# Nanobody changes against a DUF1344 domain-containing protein

The target is a DUF1344 domain-containing protein from Hyphomicrobiales.

Target sequence: MRALTTLLSASLFSILASTAMAETTGGTINHFDRGSQTITMNSGKLFSLPSWDMVYGFSAGDQVVVTWASDGANSIVSKLVKVPQSNSGES

Starting nanobody, numbered sequentially: EVQLVESGGGLVQAGGSLGLSCSASGLTFSSASTGWYRQAPGKQREFVARIYSDGSTYYADTVKGRFTISRDNAKNTVYLQMNSLKPEDTAVYYCSSVSSNPRLYWGQGTLVTVSS

Computed backbone of the complex, before any changes:
């Protein structure tokens, strides 16, 4: 029972009641969509990018780890990193 | 104000076909990534198909070859043509769209029932 302890605790906890928890997802990039500023993984998972600059140096087919947080129904990327063991060299 | 409105749902026999439409106001589909999702009673919402702003498409394995997503930019409408329907396709179908203003919008849903 976390969502609504008491209104008394609201001043300390309810400001953070909608805590965004960062998650990580590994996978292969399937598609970059500039018009909507999104990427889609081969799994079908769609992520929104706060800035298109985040994908500079990435290509479809790259293996990556995506750090993201849910904004309700949308997944917003905070960090995008290539898998360092790909033999693609240093980026 | 952004609104997405689905239409075209109904009752159809297994093996039949049904076309869904999603019309938008306040959002331009040619600049958005727009998808169809479905939710059967007691199940999690699942991805069905997506059309990207550049016009390319992507499908869930369970519908590939049977469903076709398309877009008419002049009408600002996205379509889902569903062929070879099966009872397991029974669900409420939702249109969802996101643009570079990354707010995710959902329609109200339209019910598709496939009878065996």
């Amino acid at each position: 029972m976390r969502a609504l302890t008491t209104l008394l605790s609201a001043s300390l906890f309810s400001i953070l009641a909608s805590t965004a928890m960062a998650e990580t997802t590994g996978g292969t990039i399937n598609h970059f969509d500039r018009g909507s500023q999104t990427i889609t993984m081969n799994s079908g998972k769609l992520f929104s990018l706060p800035s298109w600059d985040m994908v500079y140096g990435f290509s479809a087919g790259d293996q990556v780890v995506v750090t993201w947080a849910s904004d309700g129904a949308n997944s917003i990327v905070s960090k995008l990193v290539k898998v360092p063991q790909s033999n693609s060299g240093e980026s | 104000e952004v609104q997405l409105v689905e239409s075209g749902g109904g009752l159809v026999q297994a093996g039949g076909s049904l076309g869904l439409s999603c019309s938008a106001s306040g959002l331009t589909f040619s600049s958005a990534s727009t998808g169809w999702y479905r939710q059967a009673p007691g199940k999690q919402r699942e991805f069905v198909a997506r059309i990207y702003s550049d016009g390319s498409t992507y499908y869930a394995d369970t519908v590939k070859g049977r469903f076709t997503i398309s877009r008419d930019n002049a009408k600002n409408t996205v379509y889902l043509q569903m062929n070879s329907l099966k009872p397991e396709d029974t669900a409420v179908y939702y249109c969802s769209s996101v643009s570079s203003n990354p707010r995710l919008y959902w329609g109200q849903g339209t019910l598709v029932t496939v009878s065996s």

All structures and binding outcomes here are computed predictions, and none is a measurement.

## 1. S53H+D54I+L104F

In the binder's CDR2, S53 hydrogen-bonds to target D33 and the G35 backbone, and D54 to target H31. CDR3 residue L104 rests against target A73 and N74. For this mutant, predicted affinity falls relative to the starting sequence, which remains the working design. No reliable pose emerges, but losing the serine hydroxyl that suits D33 may contribute.

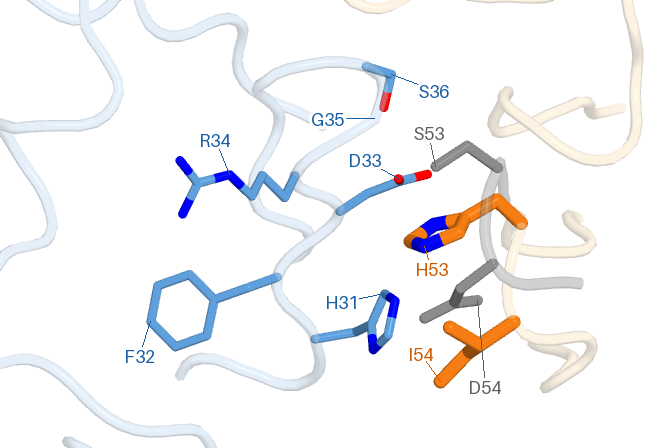
S53H and D54I near target H31, D33 and G35, with old side chains gray, new ones orange and target residues blue. The close-ups each come from a single predicted structure, whose polar contacts are dashed; the description keeps to bonds found in a majority of the models.

## 2. A32Y+S33K+R50W

CDR1 residues A32 and S33 graze target D33 and S36, while R50 in CDR2 lies against target L46. The mutant is predicted to engage the target far less strongly than the working design and is dropped. Its placement is uncertain, though three larger side chains could crowd the interface.

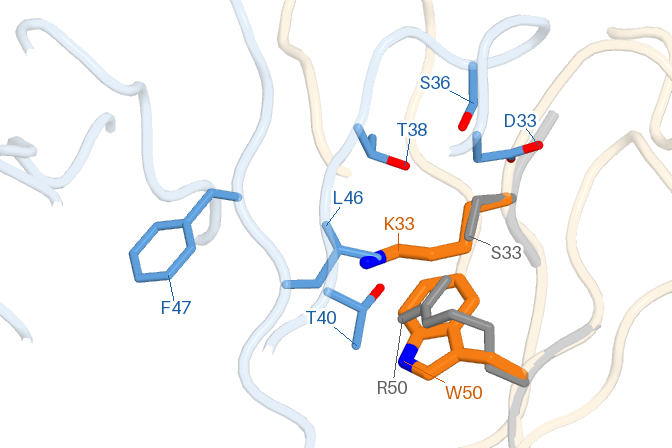
S33K and R50W, laid onto the earlier design's pose, near target D33, T38 and L46.

## 3. R50N+L104S

Binder R50 contacts target L46, and L104 contacts target A73 and N74. Introducing these changes is expected to lower binding, so neither is kept. The pose is unresolved, but both replacements offer less nonpolar surface for packing.

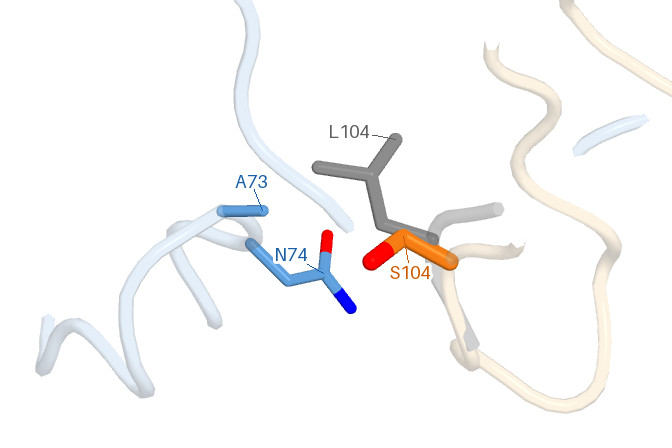
L104S beside target A73 and N74.

## 4. R50T+V98T

Binder R50 and CDR3 residue V98 both lean on target L46. The modelled interface is much worse than the working design's, and the mutant is rejected. With no dependable pose, one possible explanation is that two small polar threonines cover the leucine poorly.

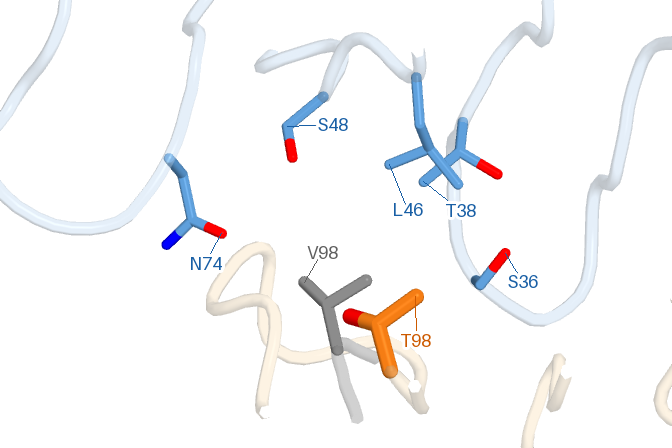
V98T near target S36, T38 and L46.

## 5. R50L+L104I

These changes alter the binder's contacts with target L46 (through R50) and A73 and N74 (through L104). Predicted affinity falls sharply, and the working design stands. No clear pose results. Hydrophobic character alone appears insufficient, so reach or shape may matter.

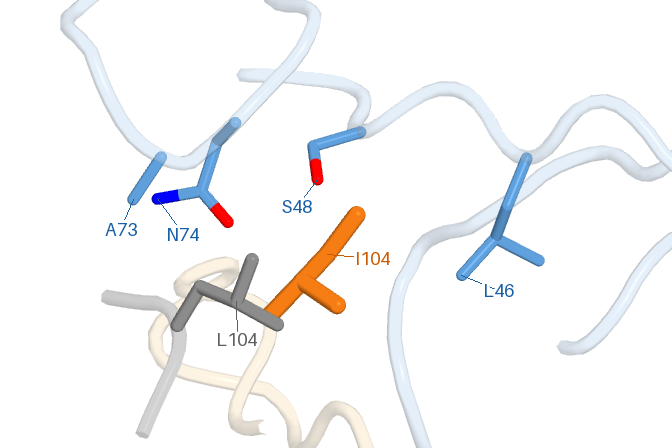
L104I near target L46, A73 and N74.

## 6. S31L+S33H+S53L

Binder S31 and S33 in CDR1 skim the target around S36, while S53 hydrogen-bonds to target D33 and G35. The mutant is predicted to bind far less strongly and is discarded. Its pose is uncertain, but leucine cannot replace the serine's side-chain hydrogen bonds, and all three changes add bulk.

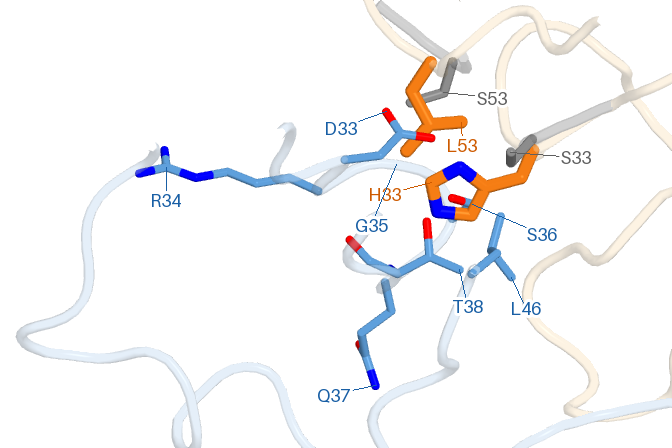
S53L and S33H, laid onto the earlier design's pose, near target D33, G35 and S36.

## 7. Y52R+Y58W

In CDR2, Y52 sits against target H31, D33 and T40 and hydrogen-bonds to T40. Binder Y58 hydrogen-bonds to the target's N42 backbone. Introducing the pair is expected to lower binding greatly, and it is set aside. No trustworthy pose is found, though removing the ring at 52 may cost packing across the target strands.

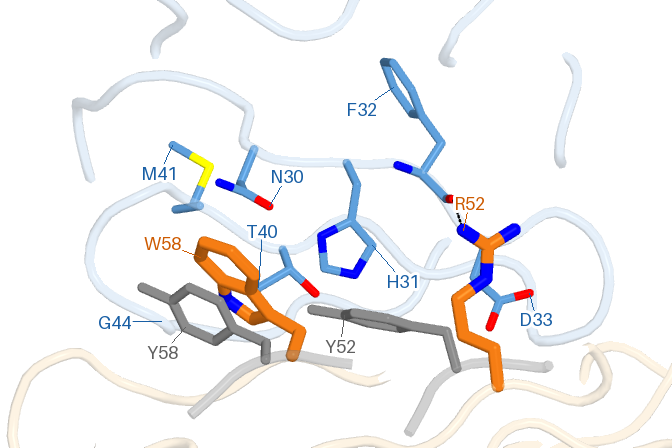
Y52R and Y58W near target H31, D33, T40 and G44.

## 8. F29L+Y58M

CDR1 residue F29 has no consistent target contact, while binder Y58 bonds to the target's N42 backbone. The predicted interface improves, and this mutant becomes the working design. L29 likewise makes no lasting contact, and M58 trades the hydrogen bond for packing against target G44. Flexible methionine may fit this surface better, although its effect is not isolated.

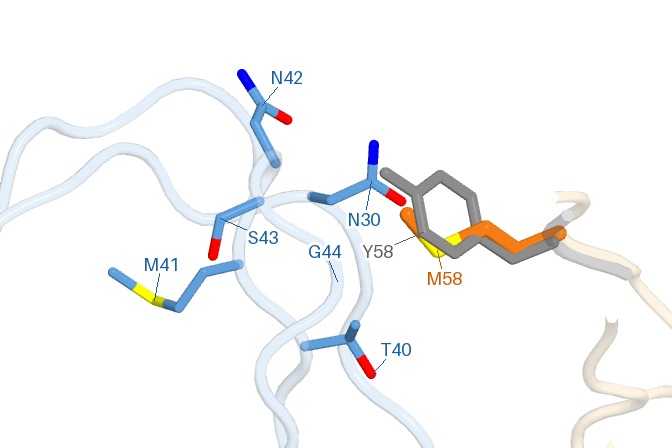
Y58M near target T40, N42 and G44.

## 9. S31Q+Y52F+L104Q

Binder S31 brushes target G35 and S36, Y52 covers target H31, D33 and T40, and L104 meets target A73 and N74. Predicted affinity rises, and all three changes are carried forward. F52 keeps the ring contacts without the T40 hydrogen bond, binder M58 gains packing on T40, and Q31 and Q104 touch the target only lightly. The tyrosine hydroxyl appears dispensable, but no single change can be credited.

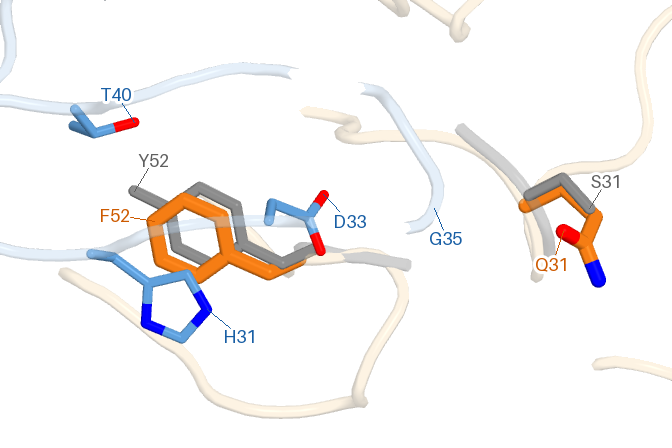
Y52F and S31Q near target H31, D33, G35 and T40.

## 10. S33Y+M58L

Binder S33 lightly touches target D33, S36, T38 and L46, while M58 now lies across target N30, T40 and N42. The mutant is predicted to engage the target much less strongly than the working design and is dropped. No pose is well defined. Tyrosine may be too large at 33, or branched leucine may lack methionine's reach.

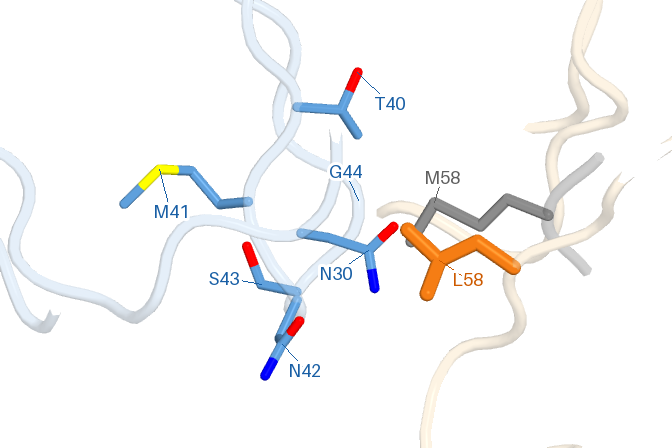
M58L near target N30, T40 and N42.

## 11. F52L

The ring of binder F52 spans target H31, D33 and T40. Introducing leucine is expected to weaken binding substantially, so F52 stays. L52 retains H31 and D33 but loses T40, and a new hydrogen bond from binder R50 to the target's G44 backbone does not compensate. This single change suggests that a broad aromatic face is needed to bridge the two target strands.

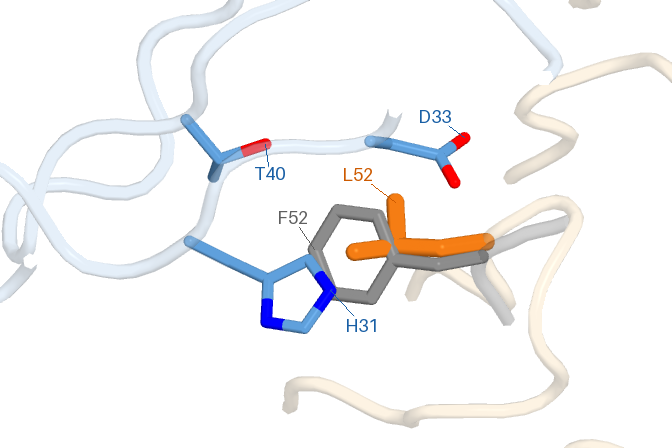
F52L beside target H31, D33 and T40.

## 12. R50F+D54L+P102V

Binder R50 contacts target L46, D54 hydrogen-bonds to target H31, and the backbone of P102 in CDR3 bonds to target N74. The computed interface is far worse than the working design's, and the changes are rejected. Without a settled pose the cause is unclear, although every mutant replacing R50 has fared worse.

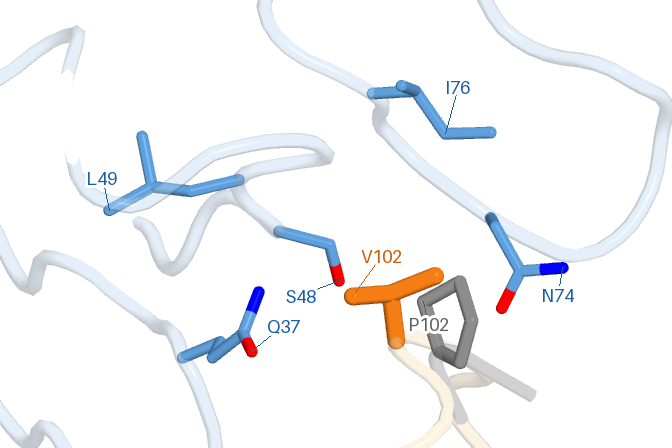
P102V near target Q37, N74 and I76.

## 13. S99K

CDR3 residue S99 only grazes target S36. Predicted affinity for the mutant falls steeply, and the working design is unchanged. No reliable pose remains, which suggests that a long, charged side chain is poorly accommodated despite the slight original contact.

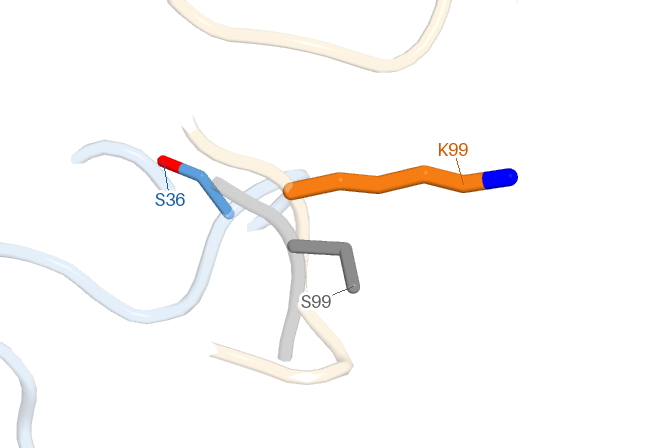
S99K beside target S36.

## 14. S53T

Binder S53 hydrogen-bonds to target D33 through both backbone and side chain, and also to the G35 backbone. The mutant is predicted to bind more strongly and becomes the working design. T53 keeps both D33 bonds, loses the G35 bond, and packs against target D33, G35 and S36. Binder D54 loses its bond to target H31, but also its unfavorable closeness to the like-charged D33. Threonine probably helps by adding a methyl group while preserving the hydroxyl.

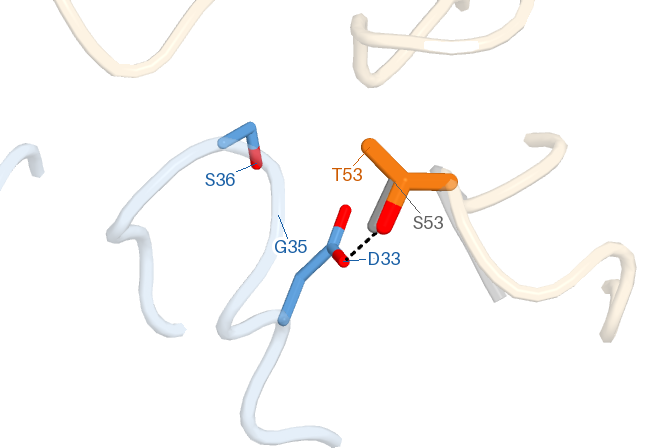
S53T beside target D33, G35 and S36.

## 15. S99G+P102R

Binder S99 skims target S36, and P102 makes a backbone hydrogen bond to target N74. Introducing both changes is expected to raise binding, and they are kept. R102 preserves that bond, lies against target Q37 and hydrogen-bonds to the target's P50 backbone, while G99 makes only faint contact. Binder V98 shifts from target L46 to S36, which binder T53 and S100 cease to pack against. Greater reach at 102 or a more flexible CDR3 could explain the gain.

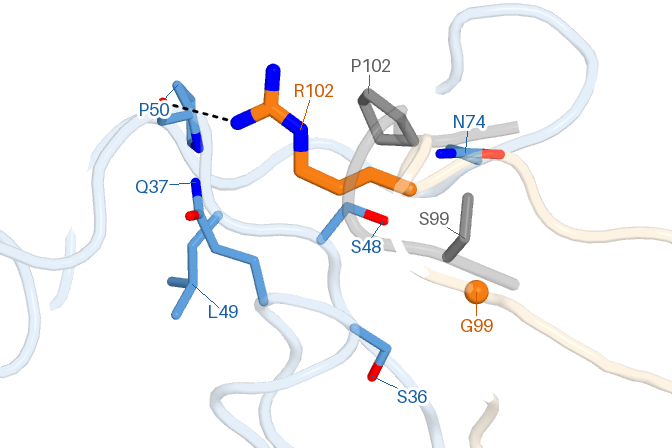
P102R and S99G near target S36, Q37, P50 and N74.

## 16. R102F+Q104L

Binder R102 contacts target Q37 and P50, and both it and Q104 now form backbone hydrogen bonds to target N74. The predicted interface is better than the working design's, and both changes are retained. F102 gives up the P50 bond and packs against target S36 and Q37, while both N74 bonds persist. The ring may cover this patch better, though the return to leucine at 104 could also contribute.

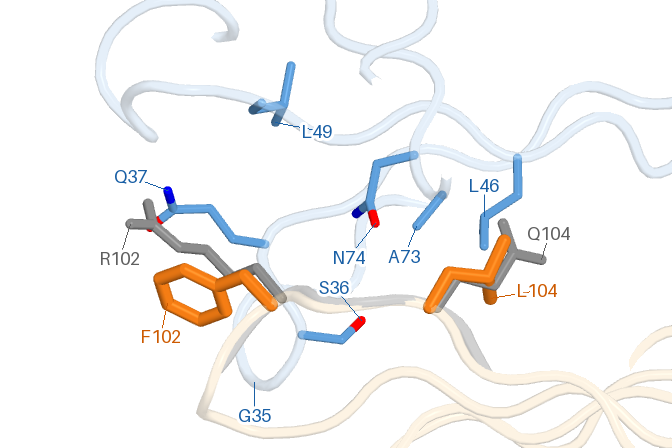
R102F and Q104L near target S36, Q37, A73 and N74.

## What the predictions favor

The last mutant is the best overall, with a confidently modelled interface and far better predicted binding than the start. It carries F29L+S31Q+Y52F+S53T+Y58M+S99G+P102F.

Final sequence: EVQLVESGGGLVQAGGSLGLSCSASGLTLSQASTGWYRQAPGKQREFVARIFTDGSTMYADTVKGRFTISRDNAKNTVYLQMNSLKPEDTAVYYCSSVGSNFRLYWGQGTLVTVSS

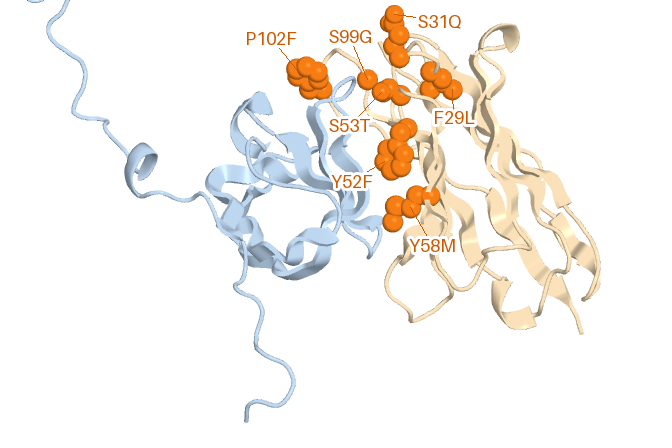
The final complex, with the target pale blue, the binder pale orange and side chains that differ from the start as orange spheres.

In CDR2, the predictions favor an aromatic ring at 52 across target H31, D33 and T40, and a small hydroxyl-bearing residue at 53, preferably threonine, bonded to target D33. Single changes support both preferences. Less certain are the preferences for methionine at 58, over target N30, T40 and N42, and arginine at 50, against target L46, since these positions only change in combination with others.

In CDR3, the favored arrangement places V98 against target S36 and T38, a small residue at 99, and a large one such as phenylalanine at 102 over target S36 and Q37. The backbones of 102 and 104 bond to target N74, while framework residues Y37 and F47 meet target G44.

The clearest changes to avoid are leucine at binder position 52 and lysine at 99. On evidence from combined changes only, the predictions also disfavor replacing R50, enlarging S33 and removing the hydroxyl at 53.